# A helical minibinder against an LpxI C-terminal domain-containing protein

The starting design was an 88-residue minibinder that laid its first and third helices against an LpxI C-terminal domain-containing protein from a Verrucomicrobiota bacterium.

Target sequence, possibly a single domain of the protein: MLLPATTFLEDLLAGKGLIAGPKPSRREKSDIDLGWDIAQKIAALDIGQTLIVKNGAVLAIEGFDGTNETIRRGGALGRSGTVMIKVAKPNQDMRFDVPVIGPETISVAVEAKIRVIALEADRTLLLEKADVIRAAQTAGISVIGH

Starting binder: GDEDDEDDEEEEKEFIRTERKYILLVLDAIEEIKEGKSEEEKEEVKEEYEEELDEVTGKEFAAFKGYNPELIENIQKEFQSILEKVIN

Predicted complex (target, then binder):
């Protein structure tokens, strides 16, 4: 059975708050807050949409190699316990260019020992959302809409 | 001593502030370049910001090489690559 694409896309967007996994720690919440402004500026300049943070320091910035390679670089540098931030551009055309997290993103995050995935609420698509939530919960990765 | 003492915590805070300063300077340069400037104007913006960036990397970051050299080298490399691509 096929439903209108817009119906499924709206249901698959990241909601505000905890989506999967354990609640972020106080330090991890601080990392989200410190990195968020930088992530939004980078996205506004069309540089990229993903940022990796640990203990207040930026470890990696998405530029030309995409989300998965950014996760790998930031995770390797931070070794463990890192926070991934992914945001939409301010003028994101949600019809054609929607930021996406999927099961592969979670798999890469597990390998890179990412601890928290923070997404812009209502503006990030969770591809195969139930599988994303299950994989994140199994791995102990926090997924949060911010 | 242990890297968790008060002196290490203060150095961590100063590193974070310095890294943020560097990042924001590069982003300010990129934003100014993208304001529809001619190729000559883009080069003038790059030269203006390079003096400020060199001061941060040559003085402020140099103070932290013993603290976290891998991170310093990585973030400079990532942003320099982005800045060069925006100009070209």
């Amino acid at each position: 059975m096929l439903l209108p694409a817009t119906t499924f896309l709206e249901d698959l967007l990241a909601g505000k708050g905890l989506i999967a996994g354990p609640k972020p720690s106080r330090r991890e919440k601080s990392d989200i807050d410190l990195g968020w402004d930088i992530a939004q500026k980078i996205a506004a300049l069309d540089i990229g949409q993903t940022l990796i943070v640990k203990n207040g320091a930026v470890l990696a910035i998405e530029g030309f190699d995409g989300t998965n390679e950014t996760i790998r670089r930031g995770g390797a540098l931070g070794r463990s316990g890192t926070v991934m931030i992914k945001v939409a551009k301010p003028n994101q055309d949600m019809r054609f260019d929607v930021p996406v997290i999927g099961p592969e993103t979670i798999s890469v995050a597990v390998e890179a020992k990412i601890r928290v995935i923070a997404l812009e609420a209502d503006r990030t698509l969770l591809l195969e959302k139930a599988d994303v939530i299950r994989a994140a919960q199994t791995a102990g990765i926090s997924v949060i809409g911010h | 001593g242990d890297e968790d003492d008060e002196d290490d915590e203060e150095e961590e805070k100063e590193f974070i502030r310095t890294e943020r300063k560097y990042i924001l300077l590069v982003l300010d340069a990129i934003e100014e370049i993208k304001e529809g400037k001619s190729e000559e104007e883009k080069e003038e913006v790059k030269e203006e910001y390079e003096e400020e960036l060199d001061e941060v990397t040559g003085k402020e970051f140099a103070a932290f090489k013993g603290y976290n050299p891998e991170l310093i080298e990585n973030i400079q490399k990532e942003f320099q690559s982005i800045l060069e691509k925006v100009i070209n």

Binder helix 1 ran along the target helix bearing Leu34, Asp37, Ile38, Lys41, Ile42 and Leu45. Helix 3 followed the target strand from Val58 to Ile61, reaching Arg73 and Leu77 on a neighboring helix and Phe64 in a loop. Both binder helices touched the target's Val58.

All structures and effects on binding here were computed, not measured. Each trial edited the best design so far, called the reference, and was compared with it.

## The Phe64 loop and helix 1

Trial 1 made Lys85→Pro near the end of binder helix 3, where the lysine had rested against target Phe64. The variant was predicted to bind as well as the reference, which stayed in place. Proline made no steady contact, and binder Leu71 left target Leu59, while binder Glu31 gained a salt bridge to target Lys41. The Phe64 contact appeared dispensable, and proline probably had little helix to disrupt so near the terminus.

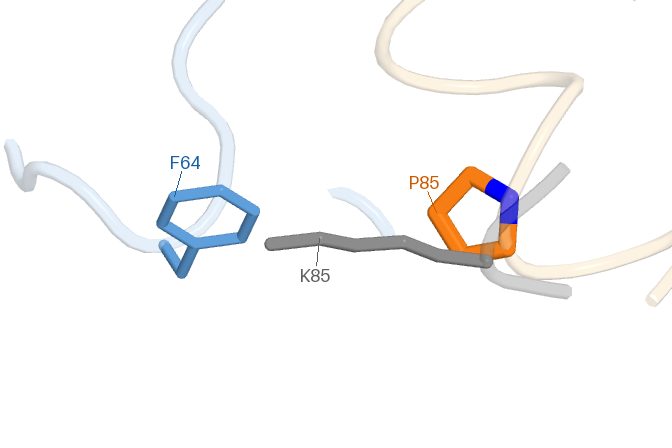
Lys85→Pro beside target Phe64, with the old side chain gray, the new one orange and target residues blue. Only one of the repeated predictions is pictured each time, with dashes for its possible hydrogen bonds; only those that persist from model to model count as bonds in the text.

Trial 2 introduced Glu19→Asn in helix 1. The glutamate had packed against target Ala57 and Val58 and hydrogen-bonded to the Val58 backbone. Predicted affinity turned out far lower. Asparagine kept the hydrogen bond and the Ala57 contact but no longer packed against Val58, and helix 3 lost contacts with target Leu59 and Leu77. Glutamate's extra length may have let it bond and pack at once, although its charge could also have mattered.

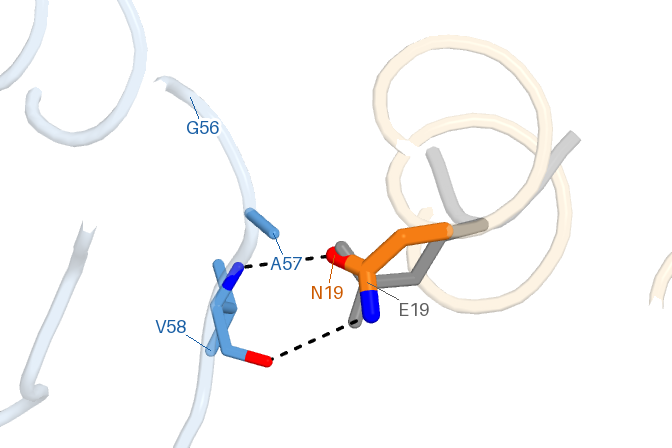
Glu19→Asn with target Gly56, Ala57 and Val58.

Trial 3 combined Arg20→His and Ile30→Met. On the target, the arginine had bonded to the Leu34 backbone, formed a salt bridge with Asp37 and touched Ile38, while the isoleucine had met Leu45 and Ile47. With these edits, computed affinity fell sharply. Histidine kept Ile38 but exchanged both polar links for a bond to the target's Gly56 backbone, and methionine kept only Ile47. Either set of losses could have been responsible.

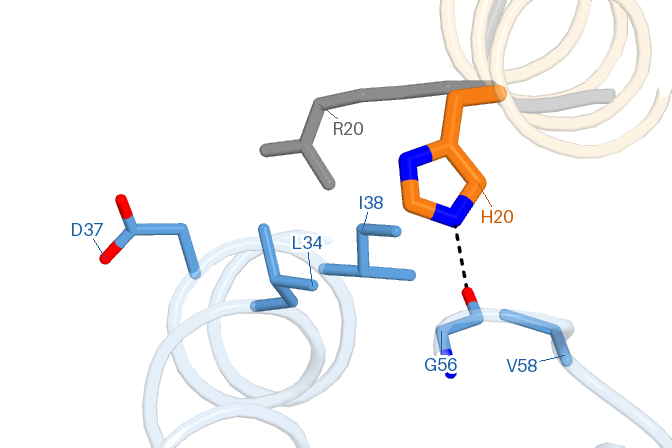
Arg20→His among target Leu34, Asp37, Ile38, Gly56 and Val58.

## The target strand and its flanks

Trial 4 made Ile75→Phe in helix 3, replacing a side chain that had sat against target Val58. The modelled interaction lost strength against the reference. Phenylalanine only grazed Val58, and binder Asn74 lost its bond to the target's Leu59 backbone. The flat ring probably fitted this spot less well than the compact, branched isoleucine.

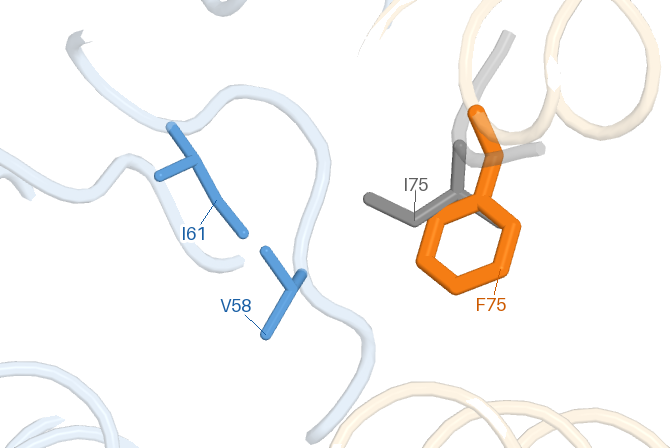
Ile75→Phe near target Val58 and Ile61.

Trial 5 made Arg20→Trp, removing the arginine that had engaged target Leu34, Asp37 and Ile38. The design became a weaker binder in the prediction. Tryptophan touched all three but made neither the hydrogen bond nor the salt bridge, and the binder also lost its Lys34 and Leu71 contacts. Like histidine, it lacked arginine's long, flexible reach and full charge, and added packing apparently could not compensate.

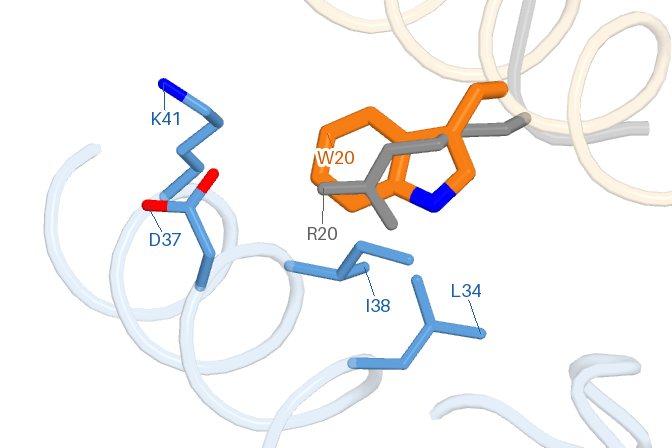
Arg20→Trp against target Leu34, Asp37, Ile38 and Lys41.

Trial 6 paired Lys34→Met with Phe79→Tyr. The lysine had bonded to the backbone of target Leu45, and the phenylalanine had lain against target Ile61. The variant was predicted to be a far worse binder than the reference. It had no reliable bound arrangement from which to read contacts. Methionine could not donate lysine's hydrogen bond, and tyrosine may have brought a hydroxyl into nonpolar surroundings, but the two effects could not be separated.

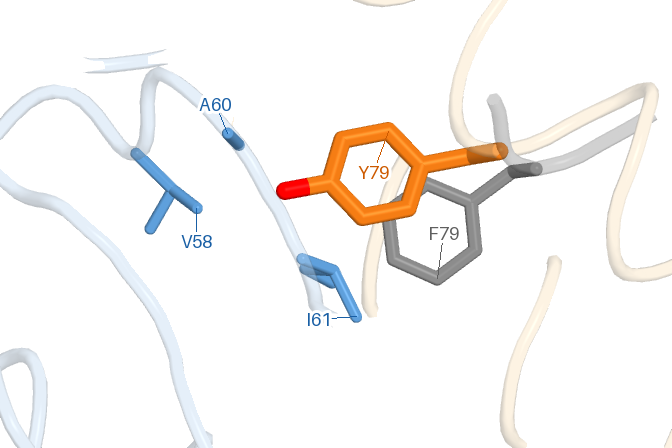
Phe79→Tyr with target Val58, Ala60 and Ile61.

Trial 7 made Ile16→Leu and Glu31→Met in helix 1, whose original side chains had touched target Gly56 and Leu45, respectively. Computed affinity came out lower. Both contacts survived and leucine added target Ala57, though binder Leu71 left target Leu59. That loss had also occurred without penalty in trial 1, so the contacts did not explain the result.

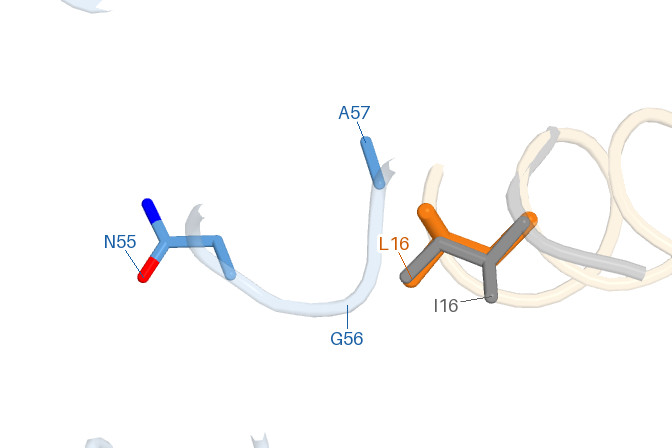
Ile16→Leu beside target Asn55, Gly56 and Ala57.

## Helix 3 around target Leu59

Trial 8 introduced Asn74→Ser, where the asparagine had bonded to the target's Leu59 backbone and touched target Leu77. Predicted affinity rose, and the variant became the reference. Serine kept Leu77 and gave up the hydrogen bond, while binder Ile75 gained packing with target Leu59 and binder Glu78 with target Arg73. The smaller side chain may have let helix 3 settle more snugly, outweighing the lost bond.

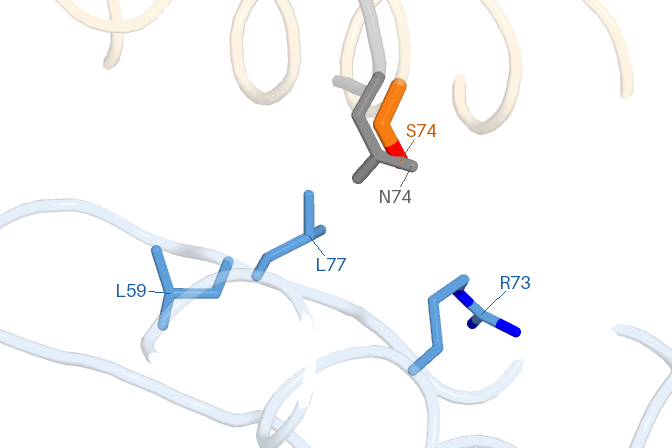
Asn74→Ser among target Leu59, Arg73 and Leu77.

Trial 9 made Leu71→Ala, trimming a side chain that had packed against target Leu59. The predicted interaction was weaker than that of the serine-bearing reference. Alanine merely brushed target Leu59 and Leu77, and binder Ile75 also lost Leu59. New contacts from binder Phe15 to target Ala57 and binder Glu78 to target Ile61 did not make up for it. Shortening here probably left Leu59 poorly covered.

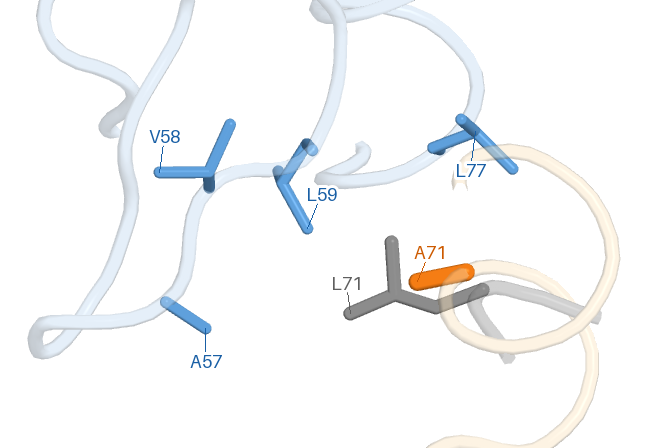
Leu71→Ala with target Ala57, Val58, Leu59 and Leu77.

## The hydrophobic face

Trial 10 made Leu27→Tyr in helix 1, where leucine had nestled among target Lys41, Ile42 and Leu45. The design was then expected to be a much weaker binder. The prediction could not place it confidently on the target. A long ring with a polar tip was probably too much for a site that leucine already filled.

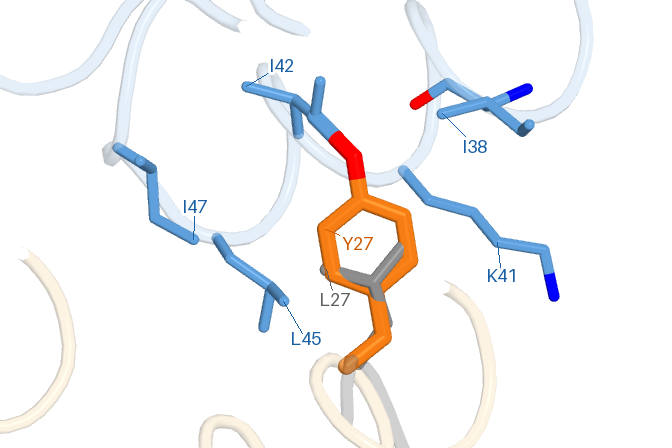
Leu27→Tyr amid target Ile38, Lys41, Ile42, Leu45 and Ile47.

Trial 11 made Ile82→Val in helix 3, where isoleucine had spanned target Ile47 and Ile61. The variant was computed to bind about as well as the reference and was not carried forward. Valine kept only Ile47. The loss may have been tolerable because binder Phe79 still covered Ile61.

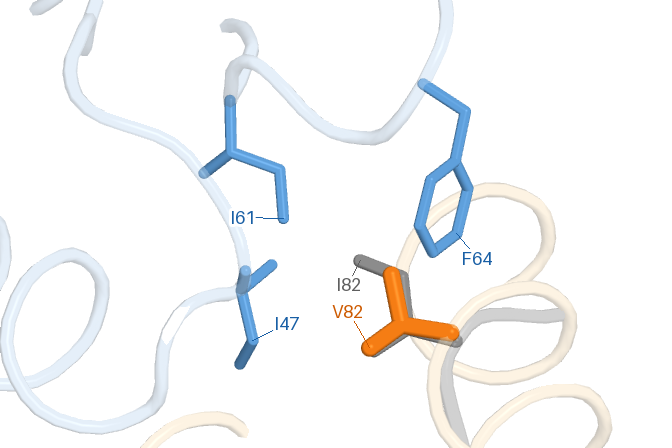
Ile82→Val near target Ile47, Ile61 and Phe64.

Trial 12 made the same truncation in helix 1, Ile23→Val, at a residue that had bridged target Ile38 and Val58. Predicted affinity proved lower. Valine reached only Val58; binder Arg20 also lost its salt bridge to target Asp37 and binder Ile75 its contact with target Leu59, while binder Ile16 picked up target Asn55. One methylene seemed to matter more at this central position, between the target's helix and strand.

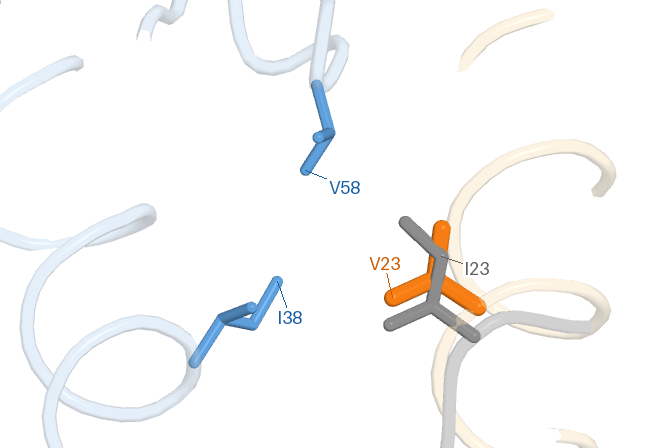
Ile23→Val between target Ile38 and Val58.

## Contacts with the target backbone

Trial 13 combined Ile23→Val, at that same bridge, with Glu78→Lys. The glutamate had bonded to the target's Ile61 backbone and both packed and formed a salt bridge with target Arg73. Modelled affinity fell steeply. No dependable pose emerged. Since the valine alone had cost less, lysine probably added to the damage, plausibly by setting a positive charge beside Arg73 and removing a hydrogen-bond acceptor.

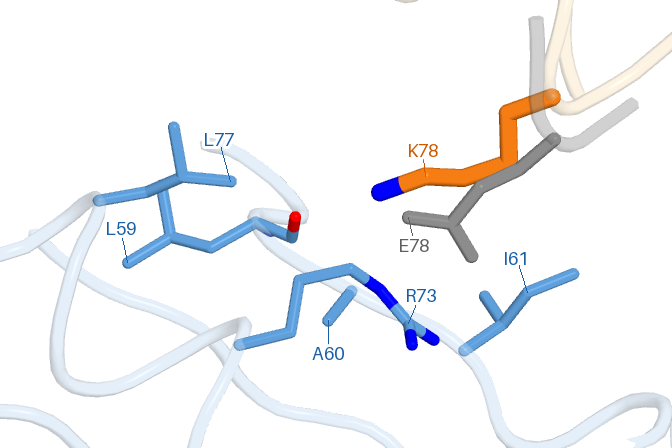
Glu78→Lys overlaid on the earlier design's pose, with target Leu59, Ala60, Ile61, Arg73 and Leu77.

Trial 14 made Lys34→Glu and Ile75→Ala. The lysine had bonded to the target's Leu45 backbone, and the isoleucine had covered target Val58 and Leu59. The computed interaction lost a great deal of strength. The binder's placement became uncertain. Glutamate, like methionine earlier, could not donate a bond to a backbone carbonyl, and alanine offered little packing, but neither edit was tested alone.

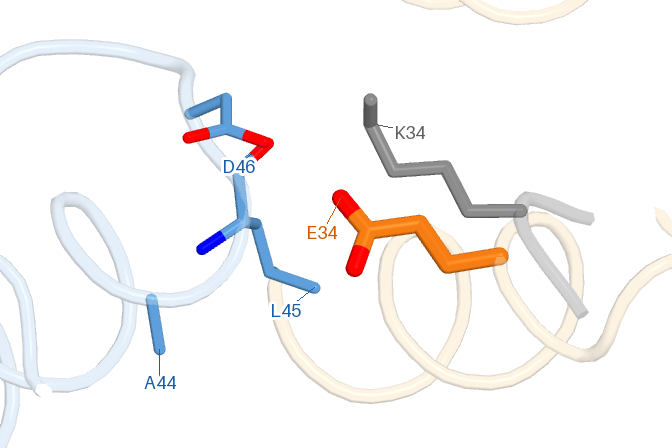
Lys34→Glu superposed on the earlier design's pose, with target Ala44, Leu45 and Asp46.

Trial 15 paired Ile16→Asn with Glu78→Gln. The isoleucine had touched target Gly56, and the glutamate had engaged the target's Ile61 backbone and Arg73. The design became a tighter binder in the prediction and took over as the reference. Asn16 bonded to the target's Asn55 backbone and packed against Gly56 and Ala57. Gln78 gave up Arg73 but bonded to the backbone of both target Leu59 and Ile61, while binder Ile75 lost Leu59. Amides, able to donate and accept hydrogen bonds, seemed well suited to this exposed backbone, though the gain could not be assigned to either one.

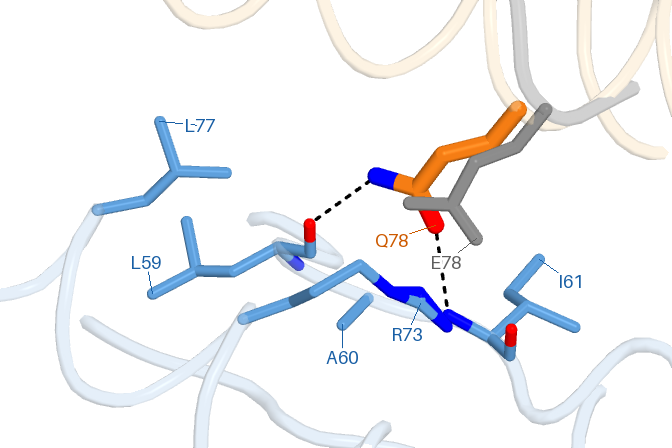
Glu78→Gln with target Leu59, Ala60, Ile61, Arg73 and Leu77.

Trial 16 made Glu19→Asn together with Val86→Ala. The glutamate had packed against target Ala57 and Val58 and bonded to the latter's backbone; the valine had no steady contact. The variant was predicted to bind far worse than the reference. Asparagine again kept the bond but lost the Val58 packing, and alanine made no stable contact. Binder Ile75 also left Val58, binder Arg20 switched its bond from target Leu34 to Gly56, and binder Glu12 bonded to target Asn55. Given trial 2, the asparagine was the likely cause.

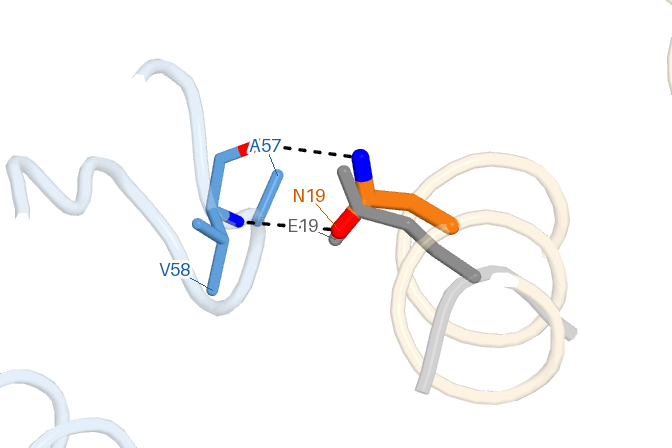
Glu19→Asn beside target Ala57 and Val58.

Trial 17 introduced Glu12→Trp and Gln78→Tyr. The glutamate had formed a salt bridge with target Arg27, and the glutamine had bonded to the backbone of target Leu59 and Ile61. Expected affinity turned out much lower. The complex could not be modelled with confidence. Tryptophan removed a complementary charge and tyrosine was unlikely to reproduce the amide's two bonds, so either might have contributed.

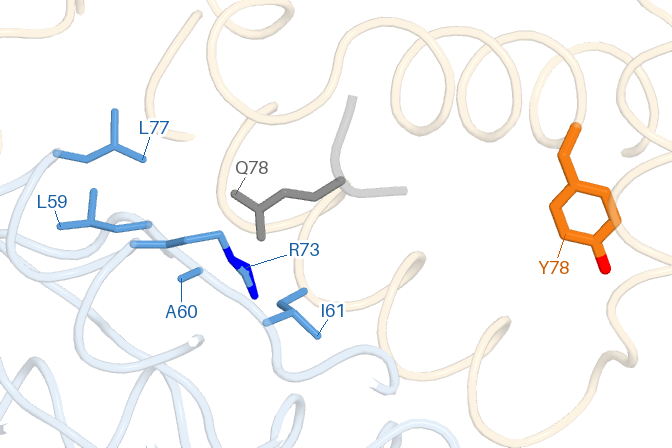
Gln78→Tyr laid onto the earlier design's pose, with target Leu59, Ala60, Ile61, Arg73 and Leu77.

## From Phe64 to the center of the interface

Trial 18 made Lys85→Arg where lysine had leaned on target Phe64. Predicted affinity stayed about where it was, and the reference was retained. Arginine kept the contact. Together with the proline result, this suggested that the position contributed little.

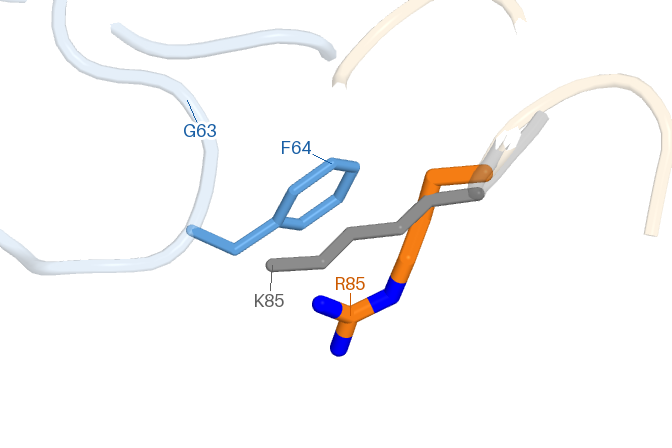
Lys85→Arg near target Gly63 and Phe64.

Trial 19 combined Ile23→Phe and Phe79→Gln. The isoleucine had bridged target Ile38 and Val58, and the phenylalanine had covered target Ile61. The modelled interaction was far weaker than the reference's. No convincing bound structure was found. The ring may have crowded position 23, or glutamine may have been a poor partner for nonpolar Ile61; the pair did not reveal which.

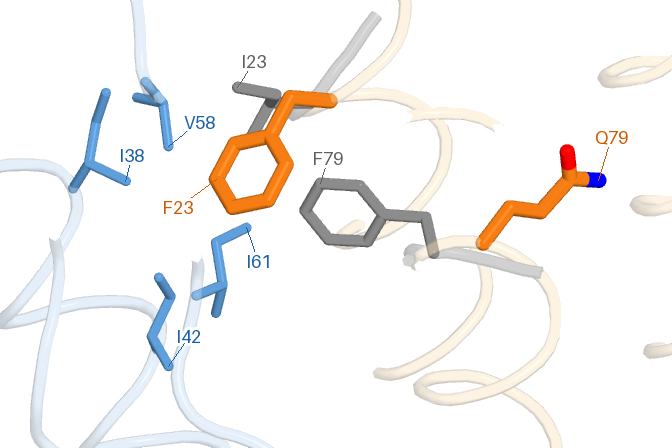
Ile23→Phe and Phe79→Gln with target Ile38, Ile42, Val58 and Ile61.

## What this target wants from a binder

The best design came from trial 15 and carried Ile16→Asn, Asn74→Ser and Glu78→Gln. It was predicted to bind better than the start, with a confidently modelled interface.

Final binder: GDEDDEDDEEEEKEFNRTERKYILLVLDAIEEIKEGKSEEEKEEVKEEYEEELDEVTGKEFAAFKGYNPELIESIQKQFQSILEKVIN

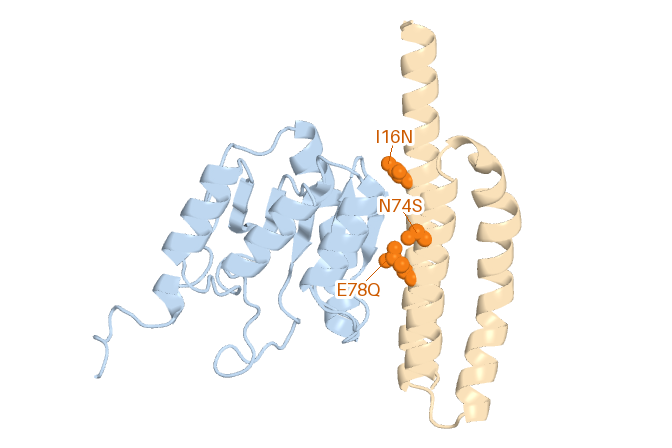
The whole final complex, with the target pale blue, the binder pale orange and side chains differing from the start as orange spheres.

The predictions favored closely sized aliphatic side chains at the center: binder Ile23 between target Ile38 and Val58, Leu27 against target Lys41, Ile42 and Leu45, Leu71 on target Leu59, and Ile75 on target Val58. Aromatic rings at 27 and 75, and shorter side chains at 23 and 71, each lowered predicted affinity. Binder positions 82 and 85 were more forgiving.

Around that center, the predictions favored polar side chains that reached the target backbone. These were binder Glu19, which also packed against target Val58, Arg20 at target Leu34, and the pair Asn16 and Gln78 at target Asn55, Leu59 and Ile61. Binder Lys34 and Phe79 seemed worth keeping, though they were only changed alongside other residues. The predictions argued against asparagine at 19, rings at 20 and, less certainly, lysine or tyrosine at 78. They did not reward every polar link: the final design lacked the starting salt bridges to target Asp37 and Arg73, and at position 74 a small serine was preferred to a hydrogen-bonded asparagine.